# Mutating a nanobody against a bacterial HTH arsR-type domain-containing protein

The target is an HTH arsR-type domain-containing protein from bacteria.

Target sequence: MIFFLRSLQKQIKRLSAKIEKEKLIVADLPEISLLILDHAKQHGRITIGEIAKLTSISRNTLKEHFRLLIKRELLSLHGSGRGAWYTLK

Starting nanobody, numbered sequentially along the chain: QVKLEESGGGSVQTGGSLRLTCAASGRTSSIYSMGWFRQAPGKEREFVSGIFVKYGVPGYADSVKGRFTISRDNAKNTVDLQMNSLKPEDTAIYYCAAAASRGPLTDAGQYPYWGQGTQVTVSS

Predicted starting complex, target first:
């Protein structure tokens, strides 16, 4: 009993630290990048075109934000050109 | 239920400025987005500006981009529309709208909650 409870307490502590580290990774992102990540989480995959329609922000402006999210390894790019889509990494 | 109340409308001359405020009350913690739409006499209601209030991400119709600025105050549950360089074509009733869903800012159909509207008149 005591040994099992200590092991569970260690796992809870590790999970809590991981959650706080993930919050720090996203803390300095622009607000549009946080919106992009939220929609990818809700829908599994997204495209630049879907976000452009959602926000009325130009594709060129959004490309810079998607490039940042790829560079930070928060999104993964799949396909190319008109067939490109993105998922959470 | 969410209730919306617009204020700040009025009459100004071309080139003037007005600031509209939309105050939300009721179950405001569920609001995901708020928008401004306008309707001139004999015309369909059109999107002006909106904001994803959780993230502070604004959007603008092309006709107002660079002249209008939308902002939020989540502590007061308000959204403001600063309208600069006003033109006679901006004359309309301006409506505030709010939604809990993650739909497009520009789609009037995705907003279940609407204010009563406030008149903006821009004279030559």
């Amino acid at each position: 009993m005591i040994f099992f409870l200590r092991s569970l307490q260690k796992q809870i502590k590790r999970l809590s630290a991981k959650i706080e580290k993930e919050k720090l990774i996203v803390a300095d992102l622009p607000e549009i990048s946080l919106l992009i990540l939220d929609h990818a989480k809700q829908h599994g995959r997204i495209t630049i075109g879907e976000i452009a329609k959602l926000t009325s922000i130009s594709r060129n402006t959004l490309k810079e934000h998607f490039r940042l999210l790829i560079k930070r390894e928060l999104l993964s790019l799949h396909g190319s050109g008109r067939g490109a889509w993105y998922t959470l990494k | 239920q969410v209730k919306l109340e617009e204020s700040g409308g009025g009459s100004v001359q071309t080139g003037g400025s007005l600031r509209l405020t939309c105050a939300a009350s009721g179950r405001t913690s569920s609001i995901y987005s708020m928008g401004w739409f306008r309707q001139a006499p004999g015309k369909e209601r059109e999107f002006v500006s909106g904001i994803f209030v959780k993230y502070g991400v604004p959007g603008y119709a092309d006709s107002v981009k660079g002249r209008f600025t939308i902002s939020r105050d989540n502590a007061k549950n308000t959204v403001d529309l600063q309208m600069n360089s006003l033109k006679p074509e901006d004359t309309a009733i301006y409506y505030c709208a709010a939604a809990a869903s993650r739909g497009p800012l520009t789609d009037a159909g995705q907003y279940p909650y609407w204010g009563q509207g406030t008149q903006v008149t821009v004279s030559s």

Every structure and every change in binding described here is a computational prediction, and none has been confirmed by measurement.

## Step 1: Y55V

When Y55V is introduced into the starting nanobody, predicted binding declines. Y55, in CDR2, lies against the target's helical residues L34, L35 and D38, and hydrogen bonds to D38. The valine variant cannot be placed reliably on the target. Valine is probably too short to cover the surface that the ring does, so tyrosine stays.

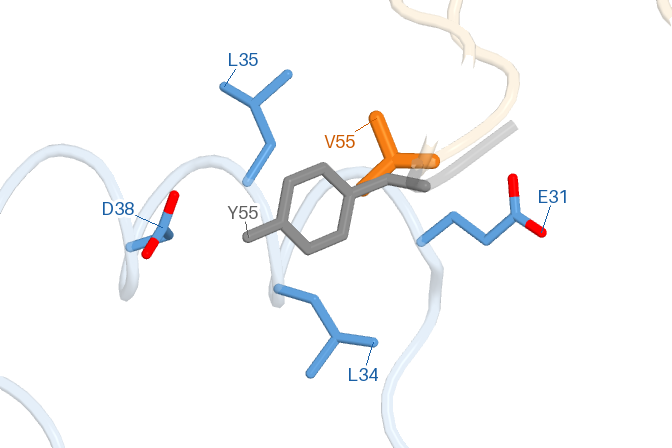
Y55V beside target E31, L34, L35 and D38, with the old side chain in gray, the new one in orange and target residues in blue. In every panel, a dashed line is a polar contact in that particular model; only those that persist from model to model count as bonds in the text.

## Step 2: F52L

Under F52L, the modelled interface becomes weaker. F52, also in CDR2, rests on target L35, L54 and T55. With leucine, the binding pose is uncertain. This largely greasy patch seems to prefer a broad, flat ring, and F52 is kept.

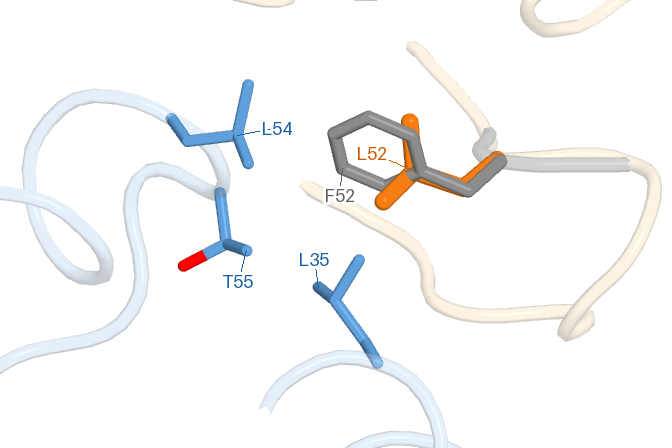
F52L with target L35, L54 and T55.

## Step 3: P58A

For P58A, predicted binding moves upward. The CDR2 proline only grazes target T55, while alanine grazes target T55 and I57. Such faint contacts explain little, though removing proline's backbone constraint may help the loop settle. This variant becomes the parent sequence.

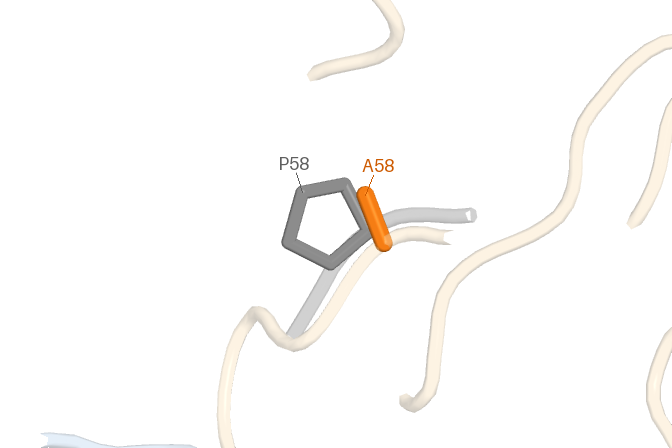
P58A, with no target residue close enough to be drawn.

## Step 4: T106A

The T106A form is predicted to grip the target far more tightly. In CDR3, threonine brushes target K53 and S56, and alanine brushes only S56. Binder P104 now settles against K53, while binder Y32 loses its hydrogen bond to target D38. The smaller side chain may let the loop sit closer. T106A is carried forward.

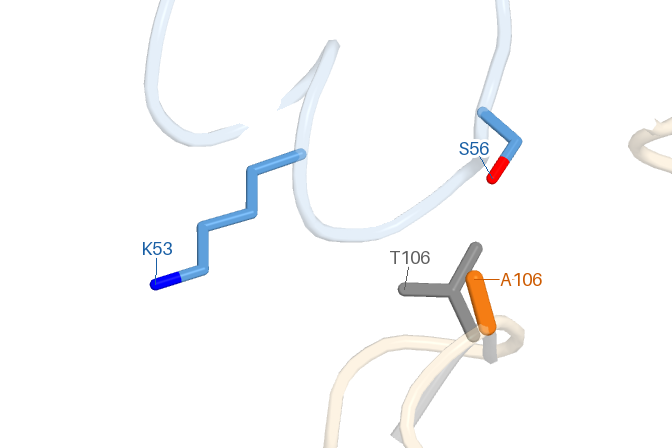
T106A with target K53 and S56.

## Step 5: Q110A

With Q110A in the parent sequence, predicted binding holds steady. Neither side chain at this CDR3 position makes lasting contact with the target. Elsewhere, binder Y55 loses its hydrogen bond to target D38 and binder R102 leaves target Q42, at no apparent cost. The mutation is set aside.

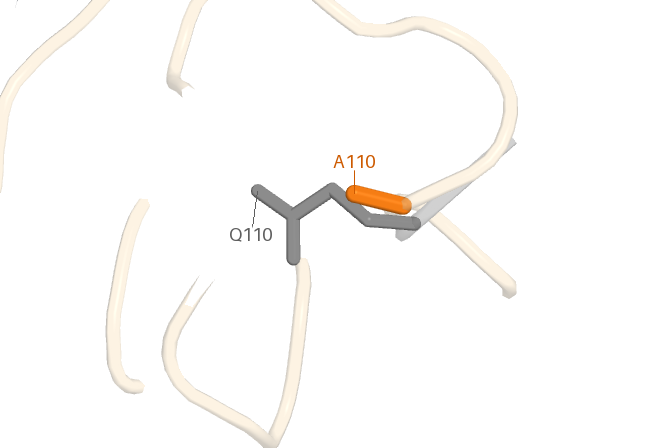
Q110A, with no target residue within drawing range.

## Step 6: G103A

G103A leaves the computed interface neither stronger nor weaker. Glycine and alanine both skim target L54 from CDR3. Neighboring binder R102 trades its contact with target Q42 for contacts with H39 and L54, including a hydrogen bond to H39. The exchange appears to be even, and the parent sequence stands.

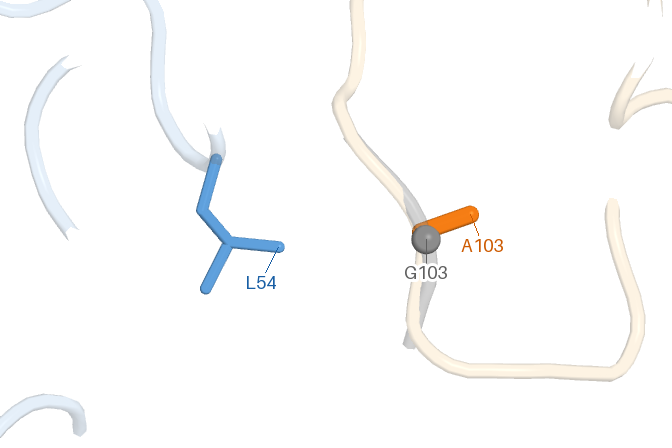
G103A next to target L54.

## Step 7: A99Q/G103A/D107E

For A99Q/G103A/D107E, all in CDR3, the predicted direction is upward. Position 99 stays clear of the target, and 103 still only skims target L54. D107 had no steady partner, but E107 forms a salt bridge with target K53, and binder P104 gains contact with L54. Glutamate's extra carbon plausibly brings its charge within reach of the lysine, although this step cannot assign the gain to one mutation. All three are kept.

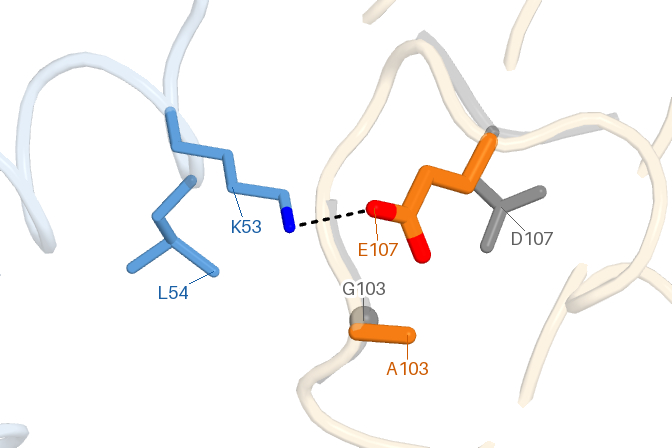
G103A and D107E with target K53 and L54.

## Step 8: F52L/Y55H/R102T

The F52L/Y55H/R102T form is expected to hold the target far less tightly. L52 still meets target L54 and T55 but loses L35. H55 covers the same residues as tyrosine, without the hydrogen bond to target D38. T102 gives up arginine's salt bridge to D38 and its contact with Q42, and merely grazes L54.

Binder K54 takes over the salt bridge and binder V57 reaches target T55, but binder P104 slips off target L54. F52L was unfavorable alone, so it probably contributes. The parent sequence is unchanged.

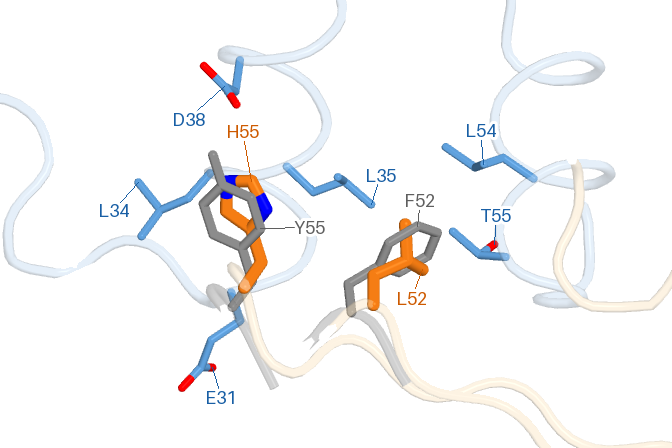
Y55H and F52L with target E31, L34, L35, D38, L54 and T55.

## Step 9: Q110A

When Q110A is introduced into the current parent sequence, modelled binding stays about level. Position 110 again has no steady contact before or after. The salt bridge from binder E107 to target K53 disappears, which suggests that it is not essential. The mutation is not taken up.

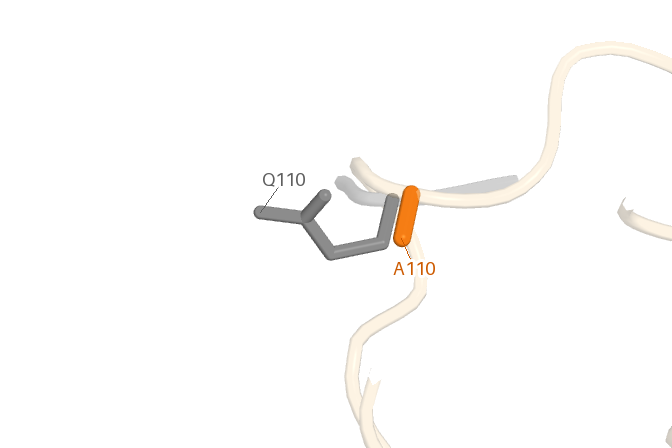
A close-up of Q110A, with no target residue near enough to show.

## Step 10: V53I

Under V53I, the predicted interface is about as strong as before. Although this CDR2 position adjoins binder F52, neither valine nor isoleucine engages the target. The extra carbon seems to have nothing to offer, and valine remains.

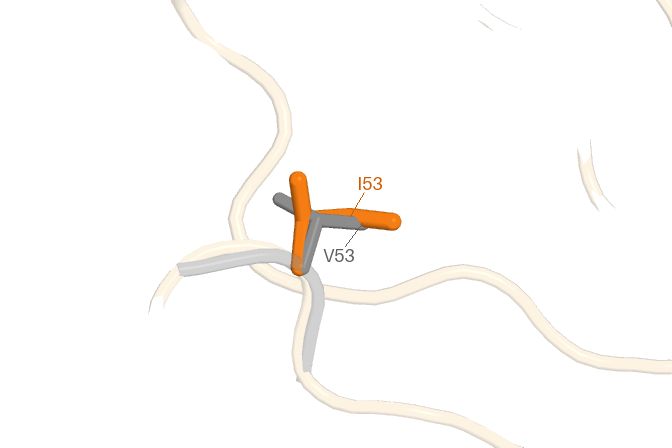
V53I, with no target residue close enough to appear.

## Step 11: M34T

For M34T, computed binding shows no clear movement. This CDR1 position has no lasting target contact as either methionine or the smaller, polar threonine, which fits the flat result. Methionine stays.

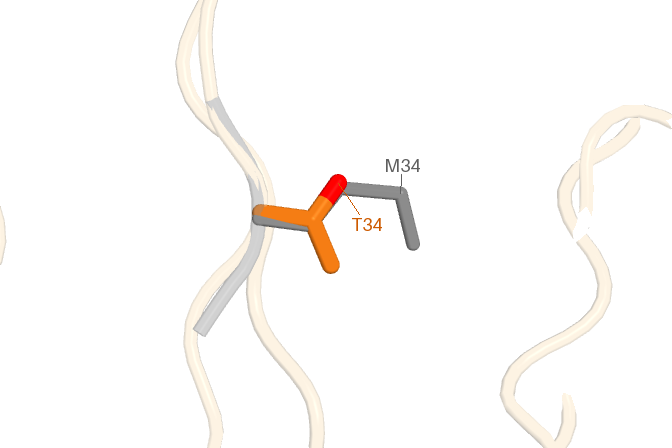
M34T, with no target residue in drawing range.

## Step 12: F52Y/Y55W/L105N

The F52Y/Y55W/L105N form is predicted to grip far more loosely. In the parent sequence, F52 and Y55 flank target L35, while L105 in CDR3 leans on target T55 and makes a backbone-to-backbone hydrogen bond with target L54. The variant has no dependable pose, so its contacts are unknown. An added hydroxyl, a bulkier ring or a polar replacement for leucine could each disturb this packing. None is kept.

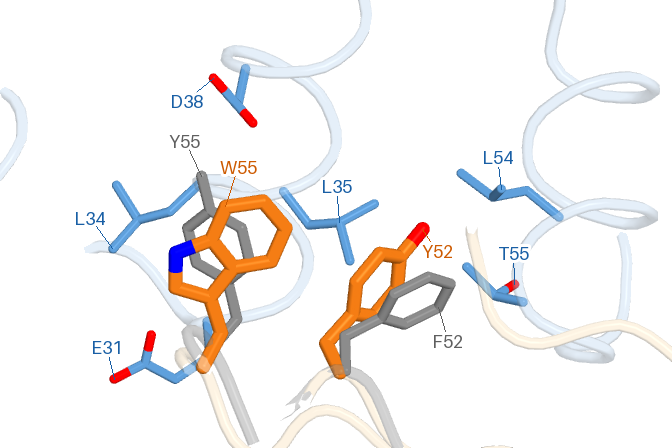
Y55W and F52Y laid onto the earlier design's pose, with target E31, L34, L35, D38, L54 and T55.

## Step 13: R102A

When R102A enters the parent sequence, predicted binding holds steady. Arginine's salt bridge to target D38 and contact with Q42 vanish, and alanine just brushes target L54. Binder K54 pairs with D38 instead and may compensate. A prominent salt bridge can be dispensable when another charge is nearby. With no gain, R102 stays.

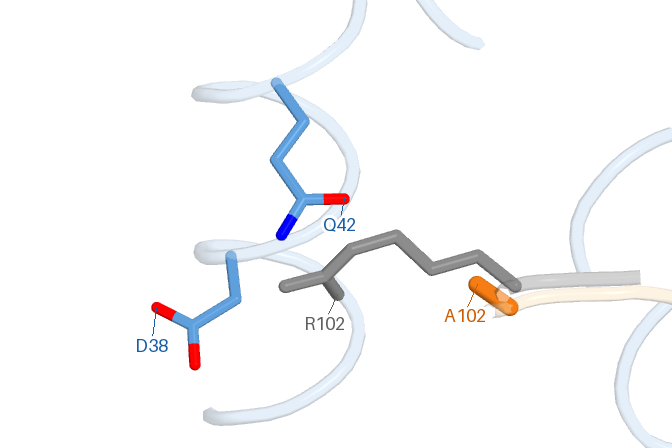
R102A with target D38 and Q42.

## Step 14: Y32E/Y55F/Q110A

Under Y32E/Y55F/Q110A, the modelled interface becomes stronger. Position 32, in CDR1, and position 110 have no steady target contact before or after. F55 keeps the ring against target L34, L35 and D38 but cannot hydrogen bond to D38, so the hydroxyl appears expendable. Binder V57 gains target T55, and binder R102 shifts from target Q42 to L54.

Q110A was neutral alone, which points toward the other mutations or the combination, without separating them. All three join the parent sequence.

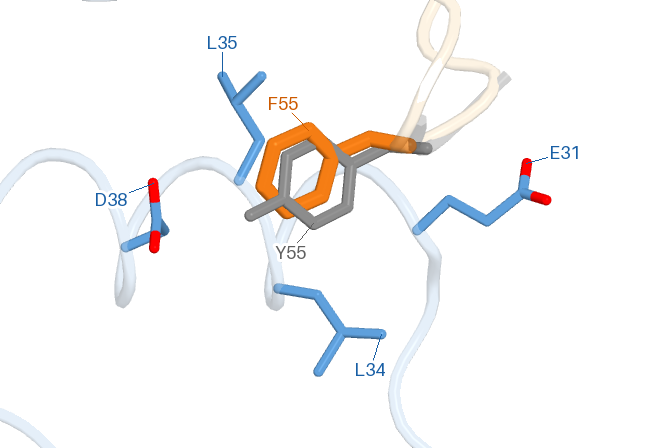
Y55F with target E31, L34, L35 and D38.

## Step 15: L105D

For L105D, predicted binding drops sharply. Leucine supplied contact with target T55 and a backbone hydrogen bond to target L54. With aspartate, no trustworthy pose emerges. Burying a charge here is probably costly, and the hydrogen bond may depend on a side chain that seats the loop properly. Leucine is retained.

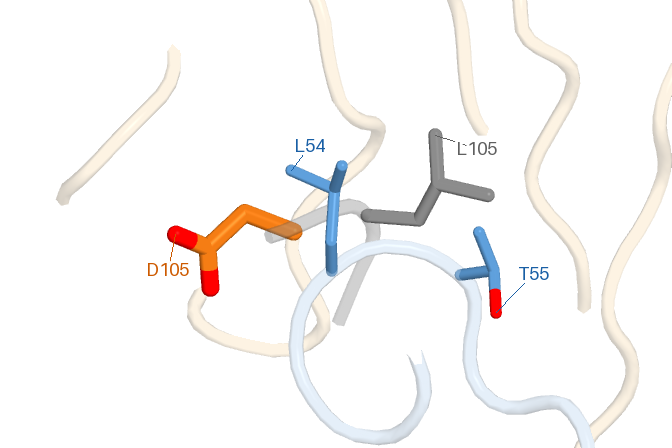
L105D laid onto the earlier design's pose, with target L54 and T55.

## Step 16: F55W/R102L/L105F

The F55W/R102L/L105F form is predicted to hold the target far less tightly. W55 covers the same patch as phenylalanine and adds a hydrogen bond to target D38. L102 keeps contact with target L54 but loses H39 and the D38 salt bridge, which binder K54 picks up. F105 still touches target T55 but loses the backbone hydrogen bond to L54.

Since R102A was tolerated earlier, the larger rings are plausible suspects, though neither is tested alone. The parent sequence stands.

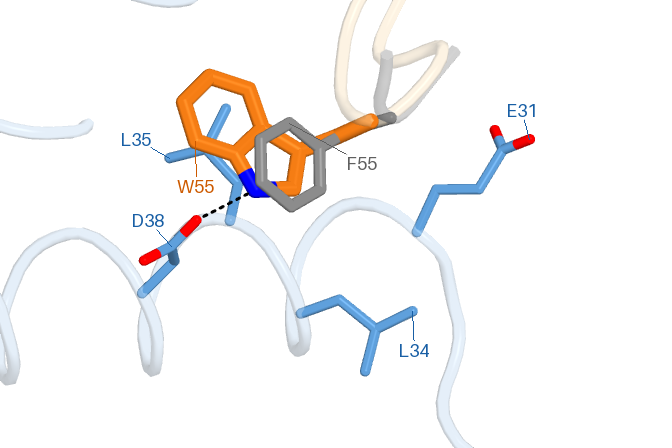
F55W with target E31, L34, L35 and D38.

## What this target wants from a binder

The best design comes from step 14 and carries Y32E/Y55F/P58A/A99Q/G103A/T106A/D107E/Q110A. Its interface is modelled with confidence, and it is predicted to bind far better than the starting nanobody.

Final sequence: QVKLEESGGGSVQTGGSLRLTCAASGRTSSIESMGWFRQAPGKEREFVSGIFVKFGVAGYADSVKGRFTISRDNAKNTVDLQMNSLKPEDTAIYYCAAQASRAPLAEAGAYPYWGQGTQVTVSS

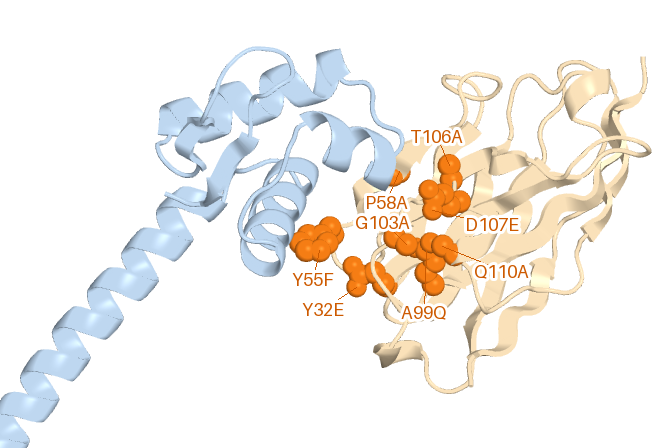
The whole final complex, with the target in pale blue, the binder in pale orange and side chains that differ from the start as orange spheres.

The predictions favor hydrophobic coverage of target L34, L35, L54 and T55. In CDR2, that means phenylalanine at 52 and a six-membered ring at 55, with V57 lying against target E31, I32, L35 and T55.

In CDR3, they favor leucine at 105 with its backbone hydrogen bond to target L54, P104 against target K53 and L54, and a small alanine at 106. Alanine is also preferred over proline at CDR2 position 58. Binder R102 and E107 complement target D38 and K53, but these particular salt bridges look less critical than the packing.

The predictions argue against shrinking the rings at 52 or 55 and against aspartate at 105. Every combination that replaces L105 or puts tryptophan at 55 also fares far worse, though the blame within those combinations remains unresolved.